# Editing a nanobody against a PqqD family protein

Our target is a PqqD family protein from Paenarthrobacter ilicis.

Target sequence: MKQFWYKAPAIAEAPGRGETRVALLNLQGGSPLVLLGSGAVIWDLIDGSKTQADLFHELSALFPGVEPQAMEEHLGNFLGELSRHRLAVAKPAPAASRDAT

Starting nanobody, numbered sequentially along the chain: EVQLVESGGGLVEAGGSLRLSCVASGLTFSDYGMAWFRQVPGQEREFVSHISARDGTTYYADSVKGRFTISRDNAKNAMYLQMNELKPDDTAVYYCAAVKSGYFDSYIDESKAFWGQGTQVTVSS

Predicted starting complex, target first:
Amino acid sequence: MKQFWYKAPAIAEAPGRGETRVALLNLQGGSPLVLLGSGAVIWDLIDGSKTQADLFHELSALFPGVEPQAMEEHLGNFLGELSRHRLAVAKPAPAASRDAT
Amino acid sequence: EVQLVESGGGLVEAGGSLRLSCVASGLTFSDYGMAWFRQVPGQEREFVSHISARDGTTYYADSVKGRFTISRDNAKNAMYLQMNELKPDDTAVYYCAAVKSGYFDSYIDESKAFWGQGTQVTVSS
């Protein structure tokens, strides 16, 4: 099943005007996380319409000097950290599609 | 057993300069990304600057870009913040932090950071 990445609900974001980072906190009991560089970029790309493979392709286009294997490992580890902090979640396609197709 | 000790704060006139130091003990310094944060009483702690453990890549809050320079000396277990063209809005307690972050230093987990006790910087107008 394809997994699509969504931002969790109830997140406080402090995208400082003119800041190069985003401070995030899940208001329902997560730990705070400050995003830097590619982490802030990945966060902006998460919108519920993208799988990890989709995110990898977009990041590779934005950071063409990074080895593909290193980018893939980085993205996987980073998404895992977002999930552990309750900031993002991967969900399969809606269940109704299983029987129709 | 991990200790981070800030120094170099003080009172300075607007337009002046200060250099903050942070000396670490009880950790393998070269394995840690280092950061400066600042806090005004009654406000949230604000990110100032970060320097990567791996390649020395630096990041700055936009409010300090071009005025502040972060550096590290792994042989001395020390991190520094050179603060130039200081403004009254830079007045805060400055904290150093040590974070063993991800492979590309793409985040700082404040809940897992080691923190210093802070050094006061006061900029008079």
């Amino acid at each position: 099943m394809k997994q699509f990445w969504y931002k969790a609900p109830a997140i406080a974001e402090a995208p400082g005007r003119g800041e190069t980072r985003v401070a995030l906190l899940n208001l329902q009991g997560g730990s705070p996380l400050v995003l830097l560089g590619s982490g802030a970029v990945i966060w902006d790309l998460i919108d519920g319409s993208k799988t990890q493979a989709d995110l990898f392709h977009e990041l590779s286009a934005l950071f063409p000097g990074v080895e593909p294997q290193a980018m893939e490992e980085h993205l996987g580890n980073f998404l895992g950290e977002l999930s552990r902090h309750r900031l993002a979640v991967a969900k399969p396609a809606p269940a109704a599609s299983r029987d129709a197709t | 057993e991990v200790q981070l000790v800030e120094s170099g704060g003080g009172l300075v006139e607007a337009g002046g300069s200060l250099r903050l130091s942070c000396v670490a003990s009880g950790l393998t310094f070269s394995d840690y990304g280092m950061a400066w944060f600042r806090q005004v009483p009654g406000q949230e702690r604000e990110f100032v600057s970060h320097i990567s453990a791996r390649d020395g890549t630096t990041y700055y809050a936009d409010s300090v870009k071009g005025r502040f320079t972060i550096s590290r000396d792994n042989a001395k277990n020390a991190m520094y913040l050179q603060m130039n063209e200081l403004k009254p809005d830079d007045t805060a307690v400055y904290y150093c932090a040590a974070v063993k972050s991800g492979y590309f230093d793409s985040y700082i987990d404040e809940s897992k950071a080691f923190w210093g006790q802070g050094t006061q910087v006061t900029v008079s107008s």

All the structures and binding effects here are computed, and would need experiments to confirm them.

## Step 1: S111H

The predicted effect of S111H is weaker binding. In the nanobody's CDR3 loop, S111 only grazes target S31. With histidine there, the complex has no reliable predicted arrangement. Perhaps the ring needs more room than this spot offers, but we have no new contacts to check.

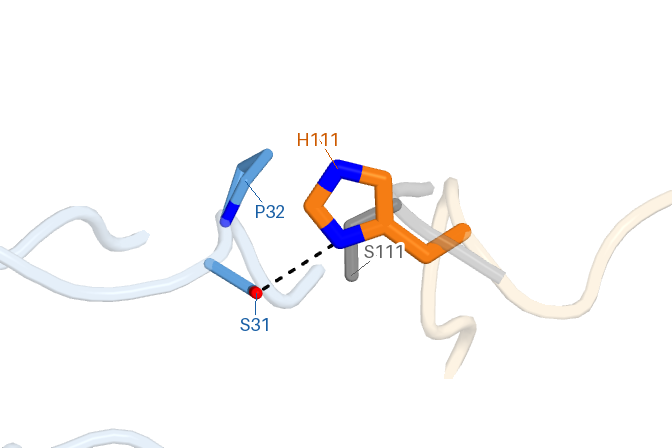
S111H near target S31 and P32, with the old side chain gray, the new one orange and target residues blue. Each close-up shows one of several predicted models, with close polar atoms joined by dashes; the text counts only contacts that most of the models share.

## Step 2: G102T

G102T is predicted to improve binding. Neither glycine nor threonine makes a lasting target contact from this CDR3 position. Elsewhere, nanobody F47 gains contact with target V34, nanobody D62 meets target G16, and nanobody K112 forms a salt bridge with target E81. Threonine restricts the backbone more than glycine, so it may act indirectly, by shaping the loop. We carry G102T forward.

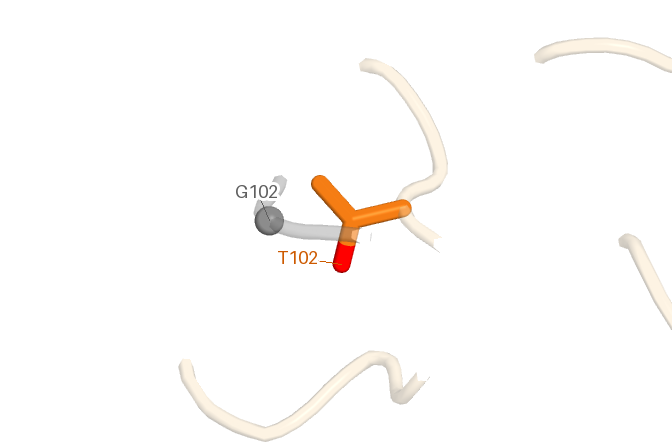
G102T, with no target residue close enough to draw.

## Step 3: F104Y, I108W and S111D

In this CDR3 variant, the modelled interaction is greatly weakened. Before the edits, F104 nestles against target V66, A70, M71 and H74, while I108 touches target L36 and shares a backbone hydrogen bond with target V34. Afterwards, the binder cannot be placed with confidence. Added bulk at either site could interfere, as could the new charge at 111, and we cannot separate them.

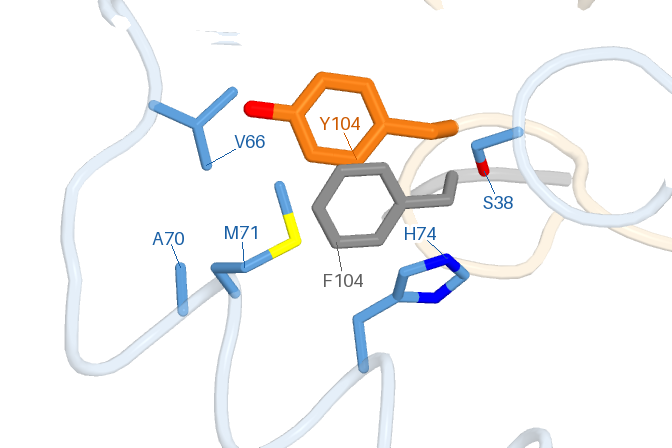
F104Y beside target S38, V66, A70, M71 and H74.

## Step 4: E110A, S111D and K112L

For E110A, S111D and K112L together, the computed call is far worse. E110 lies against target P32, and K112 pairs with target E81, though it also sits near the positive target R84. Leucine cannot keep that salt bridge, and alanine offers P32 less surface. The variant's placement is uncertain, so these remain possible explanations.

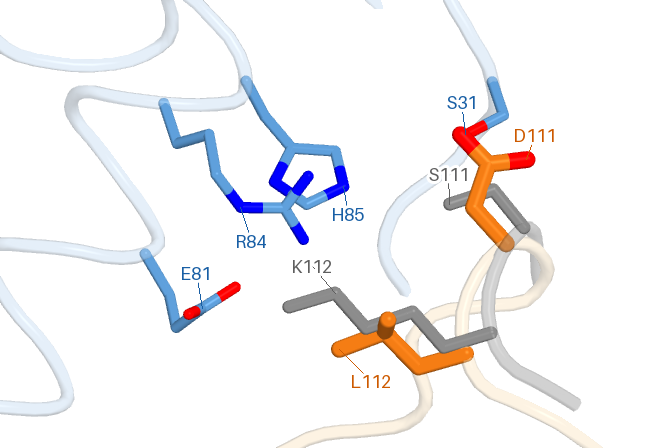
K112L and S111D with target S31, E81, R84 and H85.

## Step 5: Y59F

The Y59F variant is predicted to bind less well than the best design so far. This CDR2 residue rests on target L36 and G37, both as tyrosine and as phenylalanine. Only a hydroxyl is gone, and the contacts do not explain why it matters.

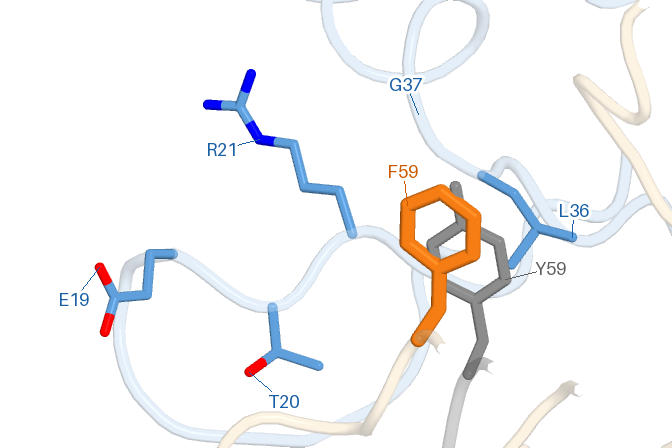
Y59F near target E19, T20, R21, L36 and G37.

## Step 6: F104A, D105L and Y107W

The prediction places this trio far below the best design so far. Alanine removes the ring at 104, while tryptophan enlarges the one at 107, where tyrosine fits against target L33, L35, F78 and E81. D105 only brushes target L36. No dependable complex emerges, plausibly because two substantial aromatic contacts change at once.

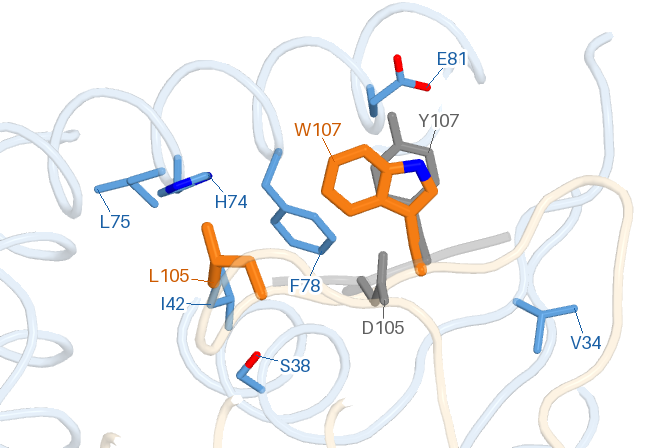
Y107W and D105L with target V34, S38, I42, H74, L75, F78 and E81.

## Step 7: S106T

The expected effect of S106T is much weaker binding. Look at the backbone here: S106 hydrogen-bonds to the main chain of target L36, and I108 does the same with target V34, so CDR3 runs alongside a target strand. Threonine adds just one methyl group, yet the binder loses its well-defined position. That close pairing may leave little room for a larger side chain.

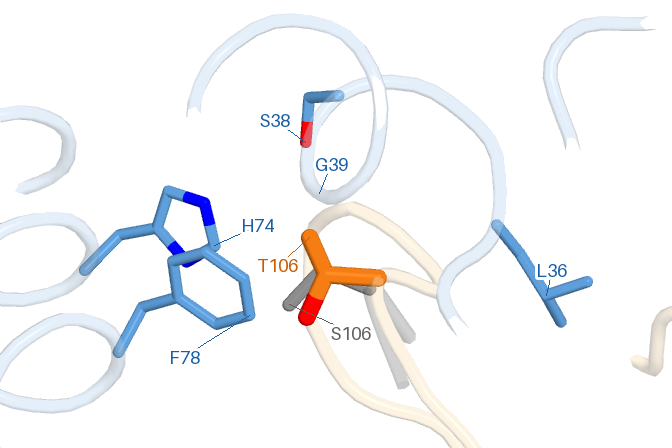
S106T among target L36, S38, G39, H74 and F78.

## Step 8: S106D, Y107K and K112V

Together, these edits are predicted to weaken binding sharply. Two charges arrive where S106 and Y107 meet a largely nonpolar stretch of the target, and valine removes the salt bridge from 112 to target E81. Charged groups are costly to bury, which may contribute, but the model offers no trustworthy arrangement to inspect.

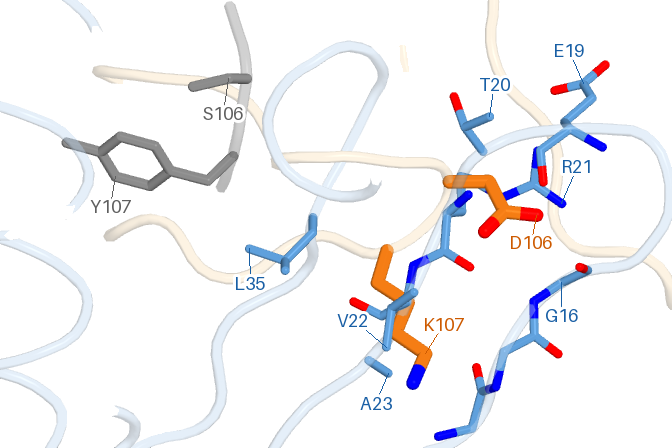
S106D and Y107K, laid onto the earlier design's pose, with target residues including A14, R21, V22, A23 and L35.

## Step 9: Y107W, D109L and E110T

In this variant, the computed interaction is much weaker. D109 touches target L33 and hydrogen-bonds to target H85, despite lying near the like charge of target E81. Leucine removes that repulsion, but its side chain cannot hydrogen-bond. The Y107 ring and the E110 contact with target P32 change too, and with the binding geometry unresolved, no single edit takes the blame.

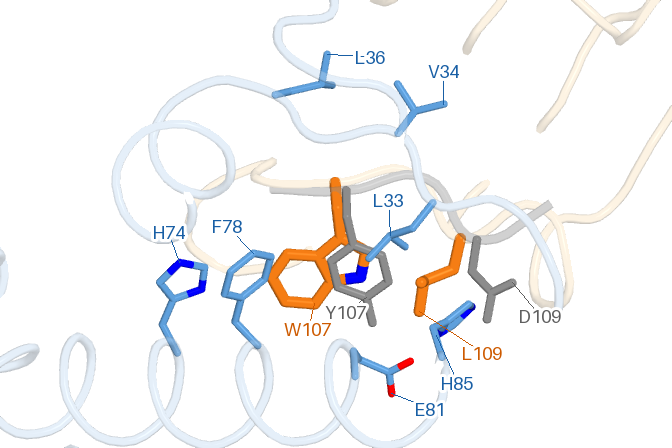
Y107W and D109L with target L33, V34, L36, H74, F78, E81 and H85.

## Step 10: Y103P, E110L and K112E

For Y103P, E110L and K112E, the predicted verdict is far better. Y103 only skims target V66 and A70, and proline makes no lasting contact, though it may stiffen the loop. Leucine at 110 keeps the contact with target P32, offering a nonpolar partner to that nonpolar ring. At 112, reversing the charge trades a salt bridge with target E81 for one with target R84, which was a like-charged neighbor of the lysine.

Elsewhere, nanobody Y107 gains a hydrogen bond to target E81, and nanobody D109 no longer sits close to that acid. Nanobody F47 and Y59 pick up target L36 and T20, respectively, while nanobody D62 leaves target G16. A better charge match is a reasonable inference, but the credit belongs to the set. We carry all three edits forward.

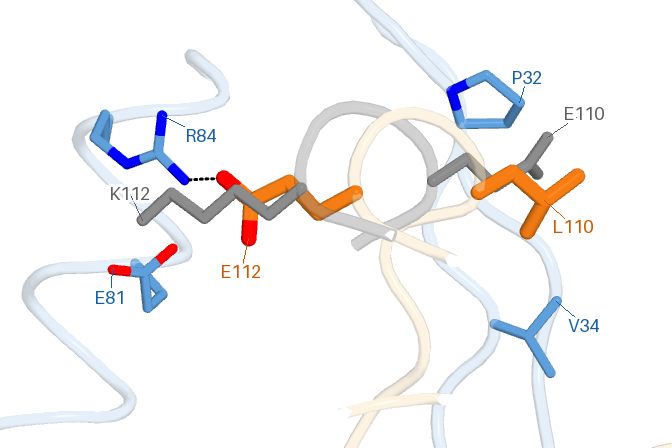
E110L and K112E with target P32, V34, E81 and R84.

## Step 11: Y59L, F104L and E112G

This variant is expected to bind far less tightly than the best design so far. Leucines replace the ring at 59, which covers target T20, L36 and G37, and the ring at 104. Glycine gives up the salt bridge to target R84. The model cannot settle on a complex, and any of these losses could contribute.

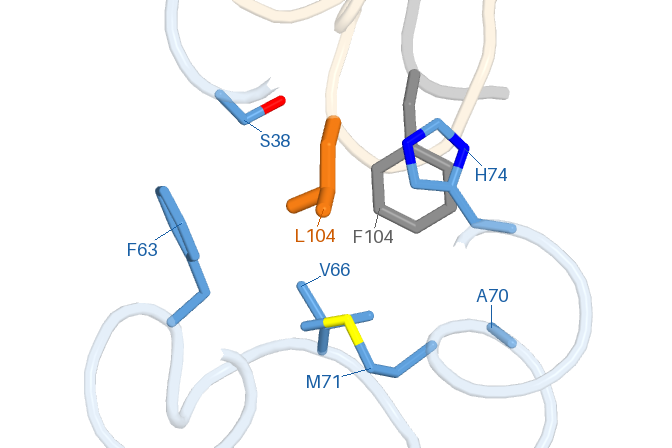
F104L among target S38, F63, V66, A70, M71 and H74.

## Step 12: H50F, Y107L and S111D

Modelling puts this combination far below the best design so far. Phenylalanine at 50, in CDR2, keeps the histidine's contact with target L36, and aspartate at 111 keeps the hydrogen bond that serine now makes to target S31. Leucine at 107 still reaches target F78 and E81, but loses L33, L35 and the hydrogen bond to E81. Nanobody I108 gains contact with target V34, while nanobody F47 loses target L36 and nanobody D109 again approaches target E81. Losing tyrosine's reach and hydroxyl is a plausible cause, though it is not isolated.

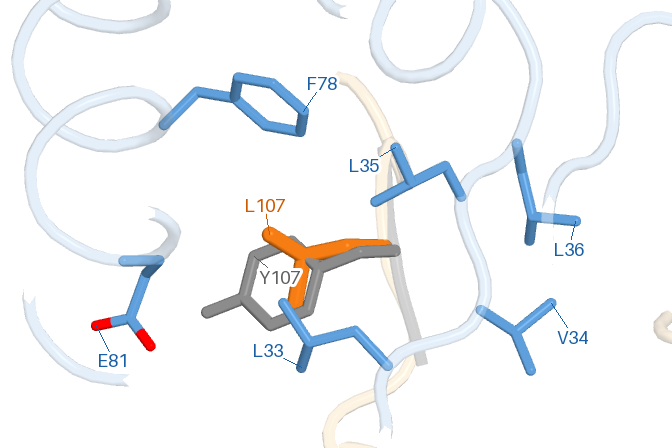
Y107L with target L33, V34, L35, L36, F78 and E81.

## Step 13: F104S

The computed effect of F104S is much weaker binding. Where phenylalanine spans target V66, A70, M71 and H74, serine just grazes H74. Nanobody D109 and E112 both lose their salt bridges to target R84, and nanobody Y59 loses target T20, although nanobody L110 gains target V34. This single edit suggests that the ring is an anchor, helping to seat distant parts of the interface.

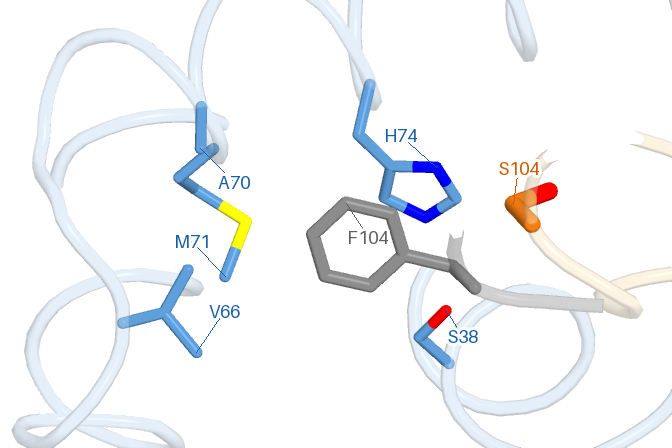
F104S beside target S38, V66, A70, M71 and H74.

## Step 14: I108P

I108P is predicted to weaken binding greatly. Isoleucine rests on target L36 and pairs its backbone with target V34. Proline has no backbone NH to donate and fits poorly within a strand, so it probably disrupts that pairing. The variant has no convincing bound position.

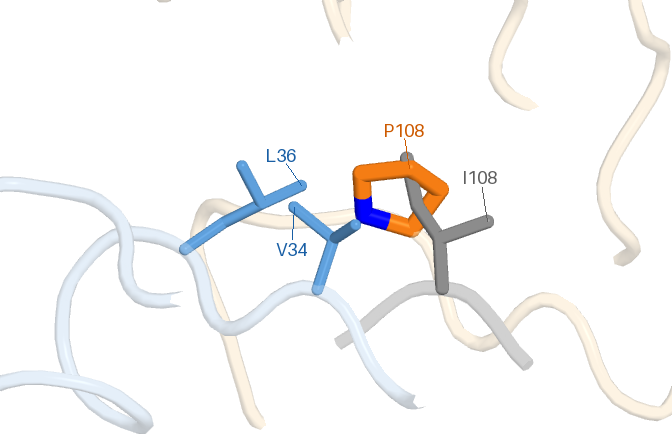
I108P, laid onto the earlier design's pose, with target V34 and L36.

## Step 15: Y59F

With Y59F on the updated design, the modelled interaction is weakened. Phenylalanine keeps the contacts with target T20, L36 and G37, while nanobody F104 loses target M71. Tyrosine is now preferred in two backgrounds, though the local contacts still do not tell us why.

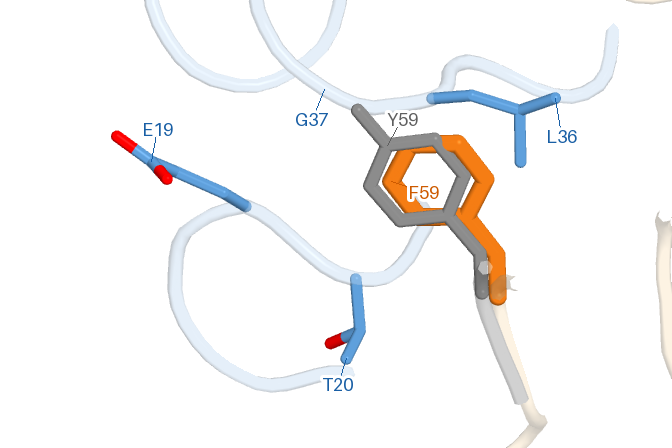
Y59F near target E19, T20, L36 and G37.

## Step 16: Y59I, I108V and L110A

The computed call for these three edits is far worse. Each shrinks a side chain that touches the target: Y59 at T20, L36 and G37, I108 at L36, and L110 at P32. No credible arrangement is found, so staying hydrophobic may not be enough when shape and reach change.

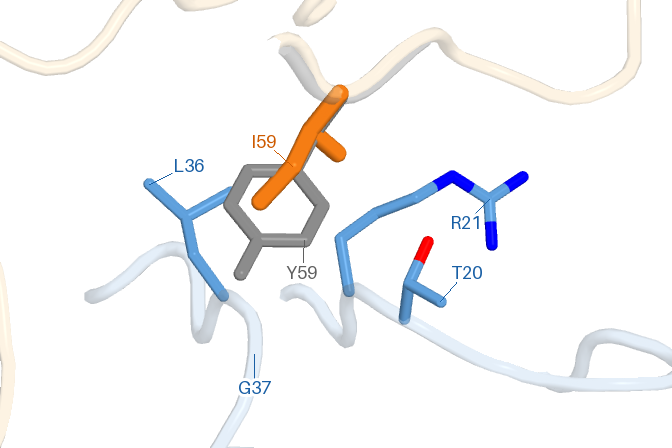
Y59I, laid onto the earlier design's pose, with target T20, R21, L36 and G37.

## Step 17: E112I

The E112I variant is predicted to bind much more weakly than the best design so far. The salt bridge with target R84 disappears, isoleucine finds no stable contact, and nanobody D109 again lies near the like-charged target E81. With only one residue changed, this is our clearest evidence that the glutamate matters.

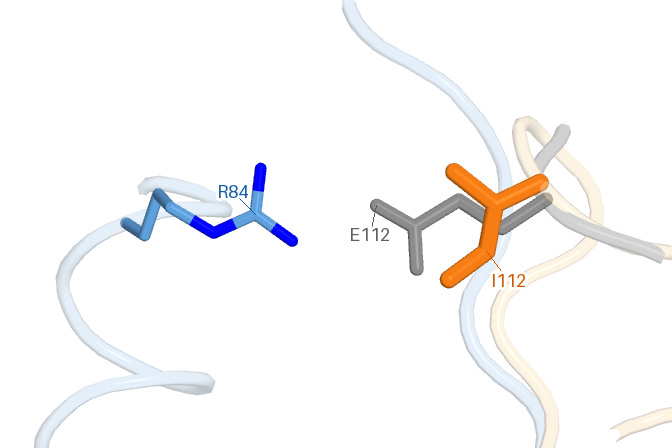
E112I near target R84.

## What this target wants from a binder

The best design overall comes from step 10, and carries G102T, Y103P, E110L and K112E. It is predicted to bind far better than the start, with moderate confidence in its interface.

Final sequence: EVQLVESGGGLVEAGGSLRLSCVASGLTFSDYGMAWFRQVPGQEREFVSHISARDGTTYYADSVKGRFTISRDNAKNAMYLQMNELKPDDTAVYYCAAVKSTPFDSYIDLSEAFWGQGTQVTVSS

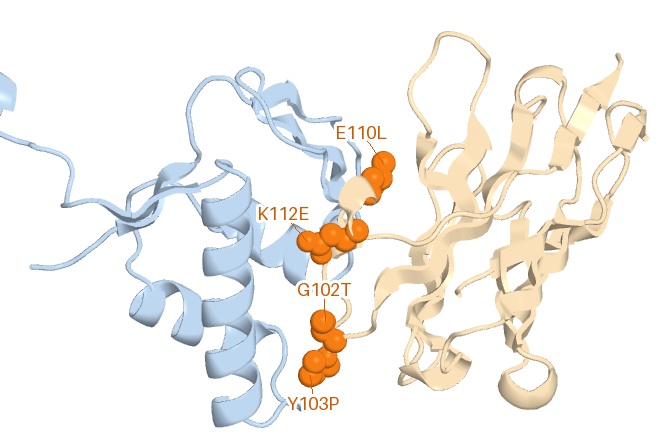
The whole final complex, with the target pale blue, the binder pale orange and the side chains that differ from the start as orange spheres.

The predictions favor a CDR3 that pairs with the target strand at V34 and L36, using a small serine at 106 and isoleucine at 108. They favor phenylalanine at 104 against target V66, A70, M71 and H74, and tyrosine at 107, reaching target L33, L35 and F78 and hydrogen-bonding to E81. Outside that loop, nanobody F37, F47, H50 and Y59 cover the same strand and its surroundings, with tyrosine preferred over phenylalanine at 59.

Toward the end of CDR3, the favored design presents acids at 109 and 112 to target R84, leucine at 110 to target P32, and serine at 111 to target S31. Threonine at 102 appears to help indirectly, while the separate contributions of P103 and L110 remain unknown.

The predictions argue against enlarging 106, putting proline at 108 or histidine at 111, stripping the ring from 104, and giving up the acid that faces target R84.